# Side-chain replacements in a minibinder for a clostridial AAA domain-containing protein

The target is an AAA domain-containing protein from Clostridia.

Target sequence: MKKNLKIAVVGNCAAGKTTLVKGLNERGYLKAYNVPQEHSVVKKLWQRYNPDILIYLQCSLEVAKRRRPTISWGEERLIQQRSKLEDAFLNKDIFIDTDNLSIEEVLEIAIKGIERIDKNDNS

Starting binder sequence: PSPEERAEAAREIELIAIELLKLREDDPDYDAKMAFYRLFFSEEELAELIRMAREKQERGEPFTPEEMAIMEEIGVRSQERAAQQ

In silico complex, binder last:
């Protein structure tokens, strides 16, 4: 059951989505996907997957630029991304602000959240 | 599906096609992000959507009725695949 959980990961650019999905896959969550909701005018793109768990990652512009120094865009584009993410934010199951967290810390928080949700569903 | 549901599917695919082209042209993480779309579209369908979006961009006009009919059928199939996930 745990390995068949459908997990959608959304968030603004450089928030850590791809790295988290990779870590989740390595831990046996093989149905975890990075959903490119931050680029989409399809408000409910994430919902096409009908995920069991929606994980929302967020980071500030300052952290995004530090992680990806080639970023040339500013706060206006981040606001546009967050607007495209609004439906996902309202429906998220797990929220992680990654600004001050390592890759491993983000993964452990996500797994604890997944396990908490899965434990409650099994009760 | 109803005629209204088919029209909505076509409009959604129109938007996705434009987004796929931008992702292909502009995003260094294209391959990683395509894993999600491969859940709902065949490789042939993805290539066709990107080609139609490129041709539309080059001519500077809306999608033709023929292109929209193709997108409608792709959209209906993608929804059927989503329901079987």

All structures and binding effects described here are computed predictions, not measurements.

## Helices 4 and 1

Trial 1 makes the replacement A82Y in helix 4 of the starting binder, the first reference for comparison. The alanine only grazes target R48. The mutant looks like a step backward in predicted binding and is set aside. Tyrosine rests against target Y49 and hydrogen-bonds to its backbone and to target K6, while binder K33 loses a hydrogen bond to target H39. The new contacts may come at the expense of fit elsewhere.

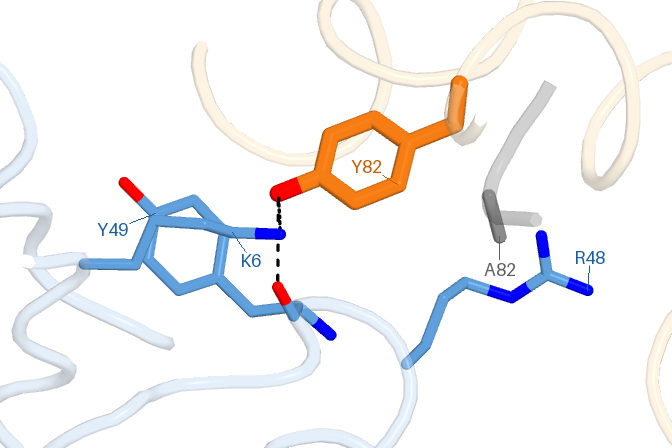
A82Y beside target K6, R48 and Y49, with the old side chain gray, the new one orange and target residues blue. In every panel, a dashed line is a polar contact in that particular model; the description keeps to bonds found in a majority of the models.

Trial 2, E14A, replaces a helix 1 glutamate that has no stable contact with the target. Carrying E14A, the binder is predicted to bind more strongly, and it becomes the reference. Alanine makes no stable contact either, so the contacts do not explain the gain, although alanine's preference for helices may contribute.

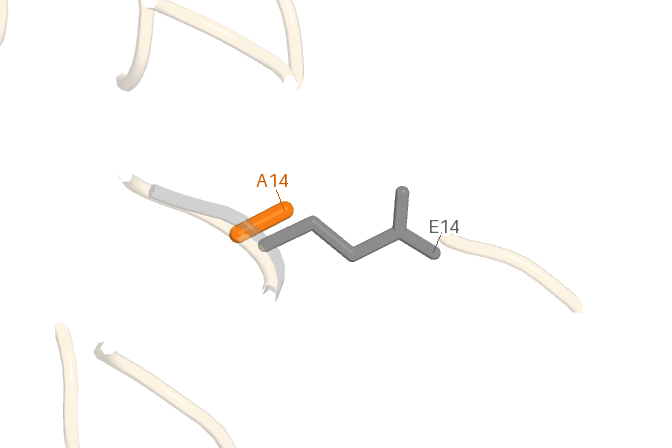
E14A, with no target residue near enough to be drawn.

## The nonpolar face of helix 2

Trial 3, L39F, changes a leucine lying against target Y33 and Y49. This replacement greatly weakens predicted binding. Phenylalanine meets the same tyrosines, and binder I16 gains contact with target L45. The larger, rigid ring probably fits the space less well, despite keeping its partners.

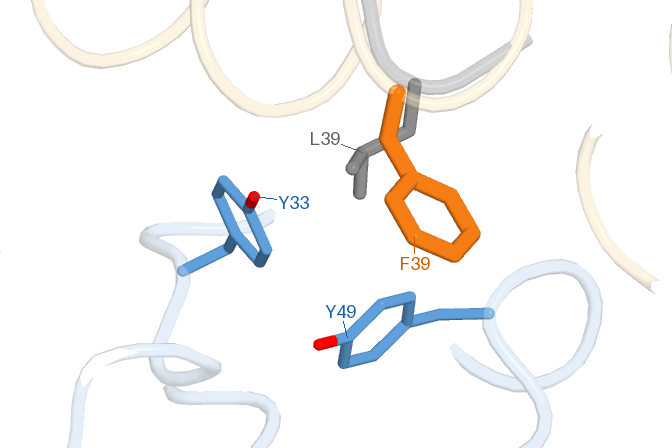
L39F with target Y33 and Y49.

Trial 4, F36V, alters the ring that sits against target V35, P36 and L45. The variant's modelled engagement with the target fades sharply. No reliable bound arrangement emerges, so new contacts cannot be assigned. Valine is probably too short to cover this nonpolar patch.

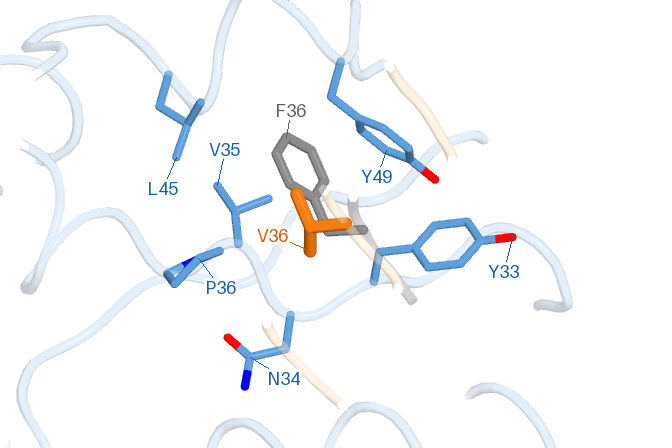
F36V with target residues including V35, P36 and L45.

Trial 5, F36K, puts lysine in place of the same ring on target V35, P36 and L45. The mutant looks like a large step backward in predicted binding. Again the binder cannot be placed reliably. Together, these variants suggest that the patch needs a broad nonpolar surface, which neither a small branched chain nor a long charged one supplies.

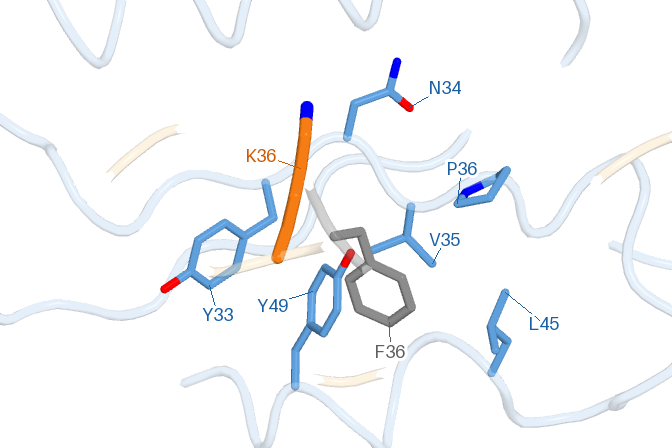
F36K with target residues including V35, P36 and L45.

Trial 6, L39P, returns to the leucine on target Y33 and Y49. With proline there, the binder is expected to be far weaker than the reference. It sits differently on the target, and the proline only brushes target R48. Proline lacks the backbone amide hydrogen that a helix uses, so it probably distorts helix 2.

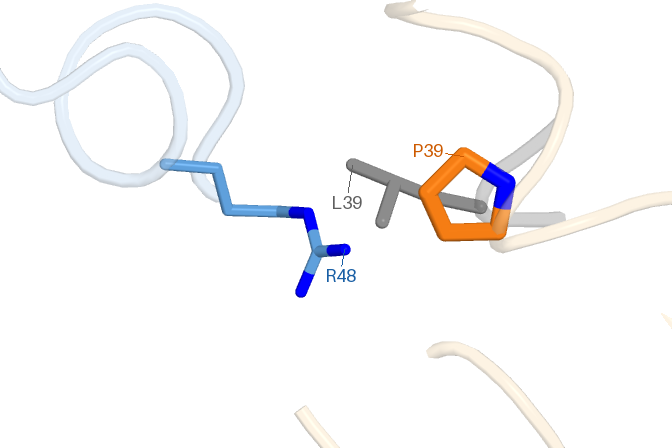
L39P near target R48, with the old binder superimposed on the new pose.

Trial 7, Y37L, exchanges a tyrosine that contacts target P36 and L45. The replacement severely weakens computed binding. Leucine holds no lasting target contact, and binder E19 loses its hydrogen bond to target S40, although binder A32 now meets target N34 and binder F36 meets target Y49. The position appears to need the reach of the aromatic ring.

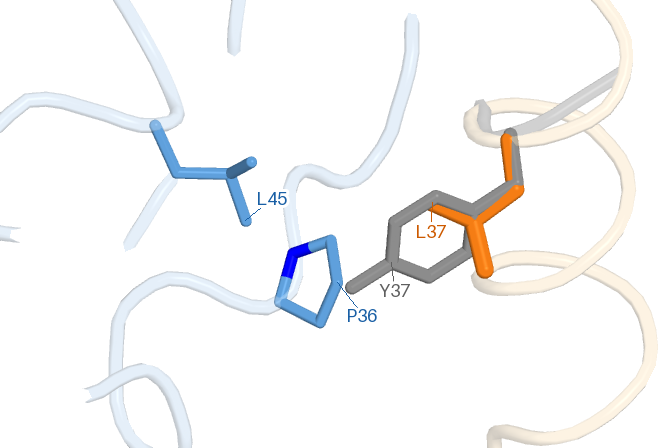
Y37L with target P36 and L45.

Trial 8, A35F, enlarges an alanine resting on target Y33. Predicted engagement falls steeply, leaving the E14A design as the reference. Phenylalanine still touches target Y33, but binder Y37 leaves target P36, and binder K33 trades its hydrogen bond with target H39 for simple packing. The added bulk may lever helix 2 out of position.

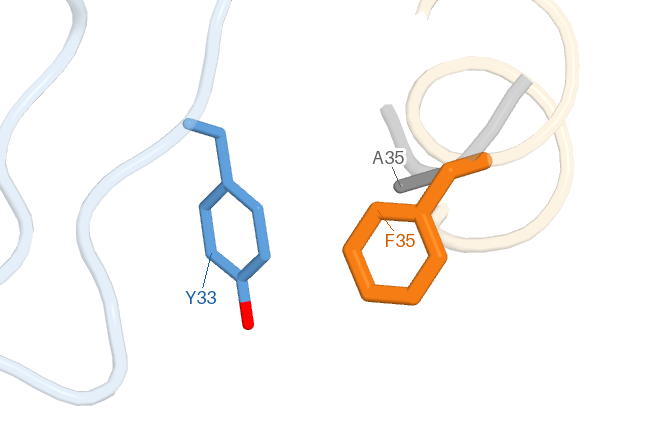
A35F with target Y33.

## Contacts with the target's S40 loop and R48 helix

Trial 9, E19D, shortens a helix 1 glutamate that lies against target S40 and hydrogen-bonds to both S40 and the backbone of target V41. The mutant looks like an improvement in predicted binding, and E14A/E19D becomes the reference. Aspartate keeps these interactions, while binder I16 gains contact with target L45 and binder F36 with target Y49. Making the same bonds with a shorter chain may draw the neighboring nonpolar surfaces together.

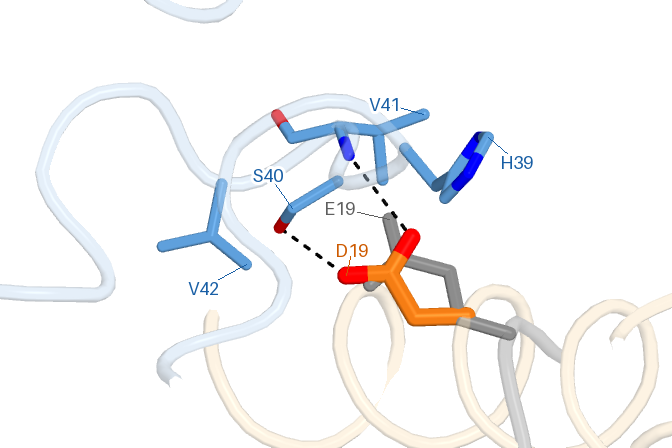
E19D with target H39, S40, V41 and V42.

Trial 10, S78R, changes a helix 4 serine hydrogen-bonded to target R48. Carrying S78R, the binder is predicted to be weaker than the reference. The hydrogen bond gives way to a positive charge close to target R48, making repulsion the likely cause. Binder E12 gains packing against that target arginine, while binder I16 loses target L45.

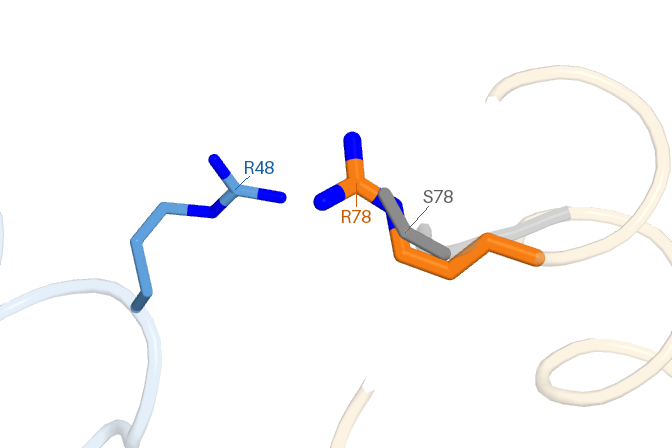
S78R with target R48.

Trial 11, F40M, replaces a helix 2 ring lying against target R48 and Y49. This leaves predicted binding about as it is, and the reference stands. Methionine retains only target R48, and binder Y37 loses target L45, but binder D29 and A32 both reach target T18. These gains and losses may offset each other.

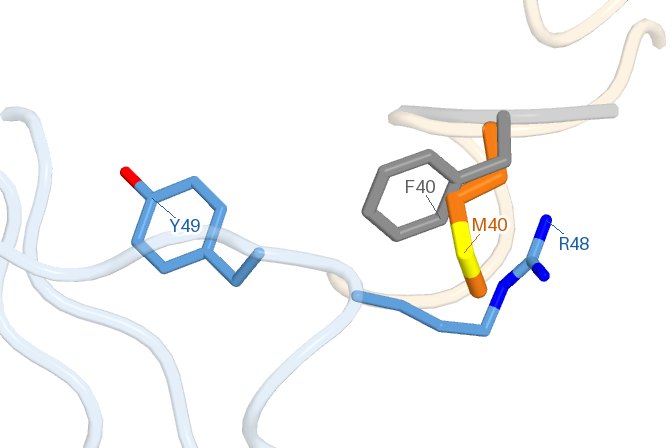
F40M with target R48 and Y49.

## Helix 2 along the target's Y33–N34 strand

Trial 12, K33H, exchanges a lysine that touches target P36 and forms a salt bridge with target E38. Modelled engagement intensifies, making E14A/E19D/K33H the reference. Histidine gives up the salt bridge, keeps target P36, and both packs against and hydrogen-bonds to target N34. Binder L23 gains target P36 and H39, and binder D29 hydrogen-bonds to target T18, although binder F36 loses target Y49. A compact polar ring may seat this region better than a flexible lysine does.

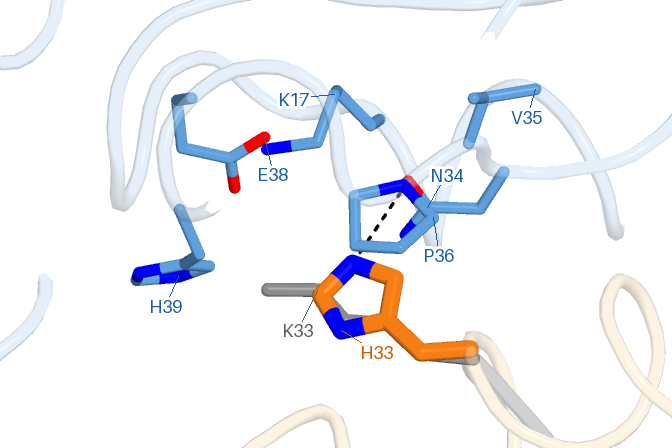
K33H with target residues including N34, P36, E38 and H39.

Trial 13, L39K, introduces a charge where leucine meets target Y33 and Y49. In the prediction, the mutant looks like a major setback. Lysine still touches both tyrosines, but binder H33 loses its interactions with target N34, and binder A35 loses target Y33. Accommodating a long, charged chain here probably shifts the helix.

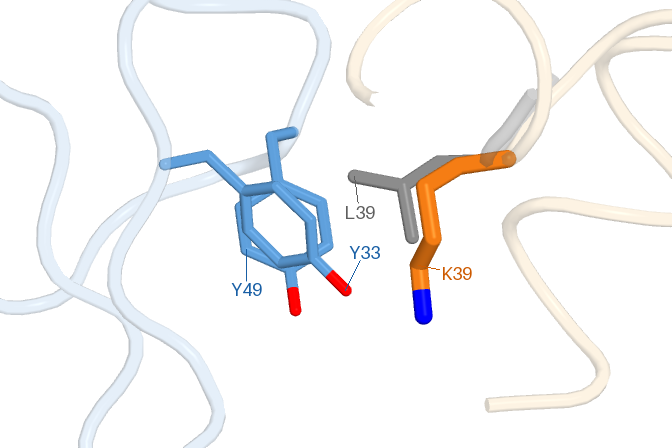
L39K with target Y33 and Y49.

Trial 14, L39S, places a small polar residue at the same leucine's site on target Y33 and Y49. With serine, the binder is expected to be weaker than the reference, so leucine stays. Serine contacts both tyrosines and binder A32 gains target N34, but binder I16 loses target R48 and binder L23 loses target P36 and H39. The penalty is milder than for phenylalanine, proline or lysine, suggesting that underfilling this site costs less than crowding it, distorting the helix or adding charge.

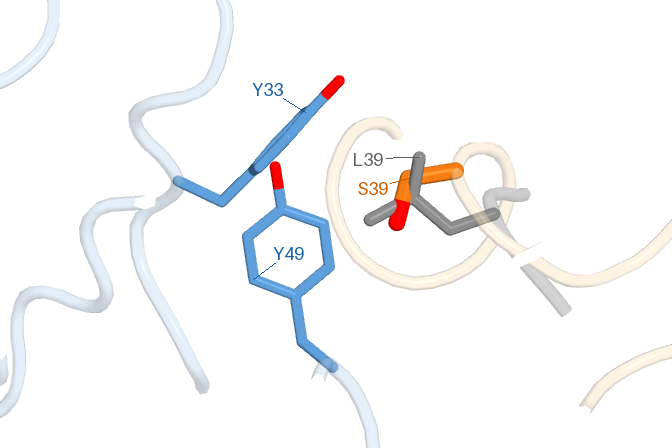
L39S with target Y33 and Y49.

## Helix 1 and the loop that follows it

Trial 15, D19N, removes the charge from the aspartate bonded to target S40 and the V41 backbone. The replacement leaves computed binding essentially unchanged and is not kept. Asparagine preserves the local interactions, suggesting that length and hydrogen bonding matter more here than charge. Elsewhere, binder L23 and A35 lose their target contacts, binder A32 gains target N34, and binder D29 approaches the like-charged target E38.

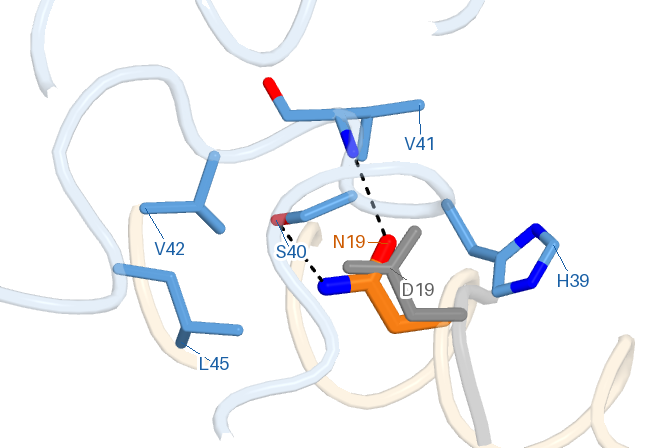
D19N with target residues including S40 and V41.

Trial 16, P28E, changes a loop proline resting against target R68. Predicted engagement remains steady, and the reference keeps proline. Glutamate maintains the contact and adds a salt bridge to target R68, but binder L23 loses target P36 and H39, and binder H33 loses its hydrogen bond to target N34. Those losses may cancel any benefit from the charge pair.

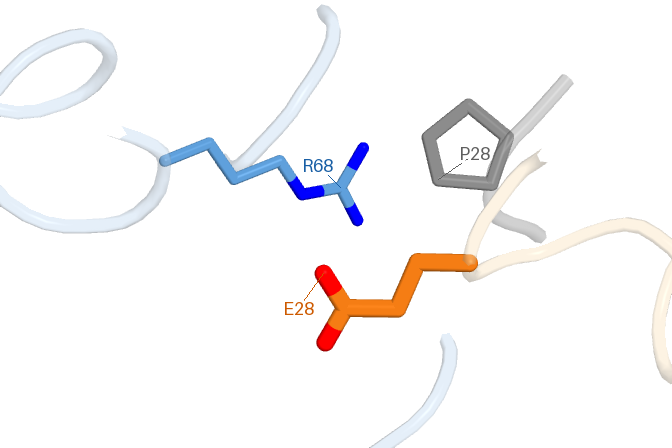
P28E with target R68.

Trial 17, D29E, lengthens a loop aspartate that hydrogen-bonds to target T18 and forms a salt bridge with target R68. The mutant looks like an even trade in predicted binding and is not adopted. Glutamate keeps both interactions, though it lies near the negative charge of target E38. The loop seems able to accommodate either length.

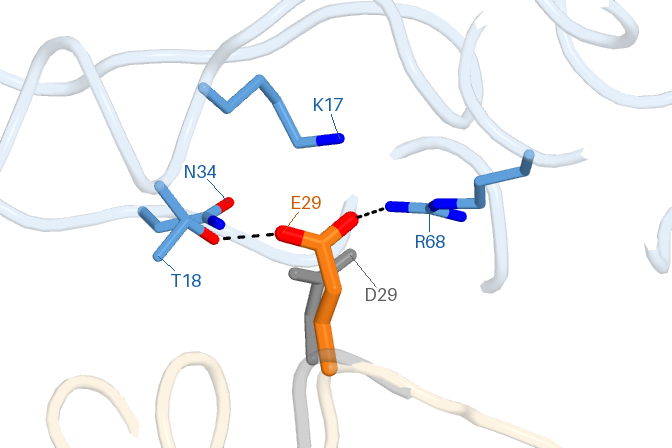
D29E with target K17, T18, N34 and R68.

Trial 18, E12Y, replaces a helix 1 glutamate that touches target V42 and forms a salt bridge with target R48. Carrying E12Y, the binder is predicted to bind about as well as the reference, which is retained. Tyrosine lies against both target residues, so packing may substitute for the salt bridge. Binder F36 gains target Y49, while binder I16 loses target R48.

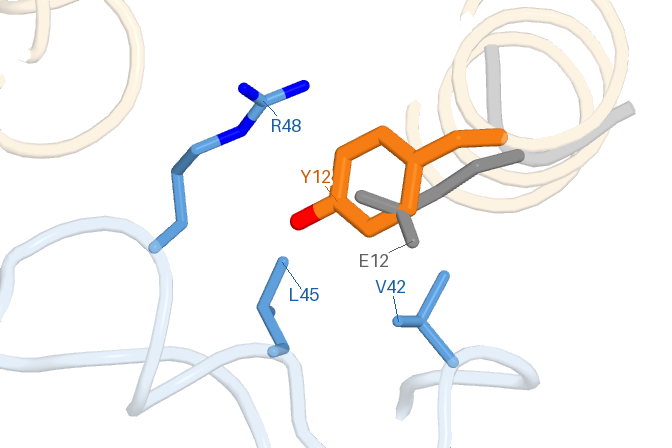
E12Y with target V42, L45 and R48.

## The whole interface

The highest-ranked design is E14A/E19D/K33H. It is predicted to bind far better than the starting binder, and its interface is modelled with confidence.

Final binder sequence: PSPEERAEAAREIALIAIDLLKLREDDPDYDAHMAFYRLFFSEEELAELIRMAREKQERGEPFTPEEMAIMEEIGVRSQERAAQQ

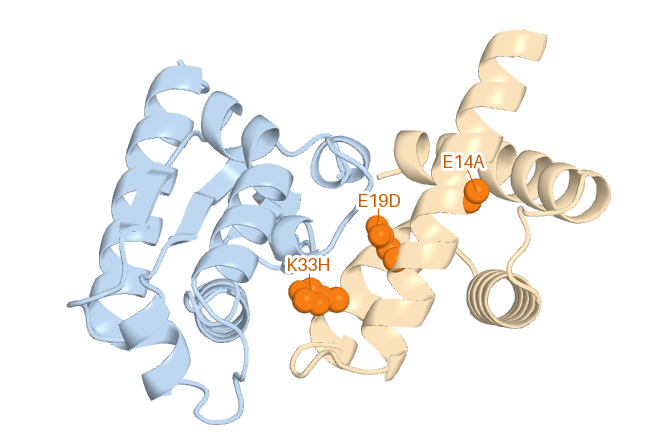
The final complex, with the target pale blue, the binder pale orange and side chains that differ from the start as orange spheres.

The predictions favor a closely fitted nonpolar face on binder helix 2: aromatic F36 and Y37 against target P36 and L45, leucine at 39 against target Y33 and Y49, and a small residue at 35. Around this core, they favor histidine at binder position 33 beside target N34, a short hydrogen-bonding aspartate or asparagine at 19 for target S40 and V41, and serine at 78 facing target R48. Away from the contacts, alanine is preferred to glutamate at binder position 14.

Binder positions 12, 28, 29 and 40 each tolerate the one alternative tried. The predictions disfavor replacing the binder's rings at 36 and 37 with the nonaromatic chains tested, adding bulk at 35 or 82, putting an aromatic, polar, charged or proline residue at 39, and placing a positive charge beside target R48.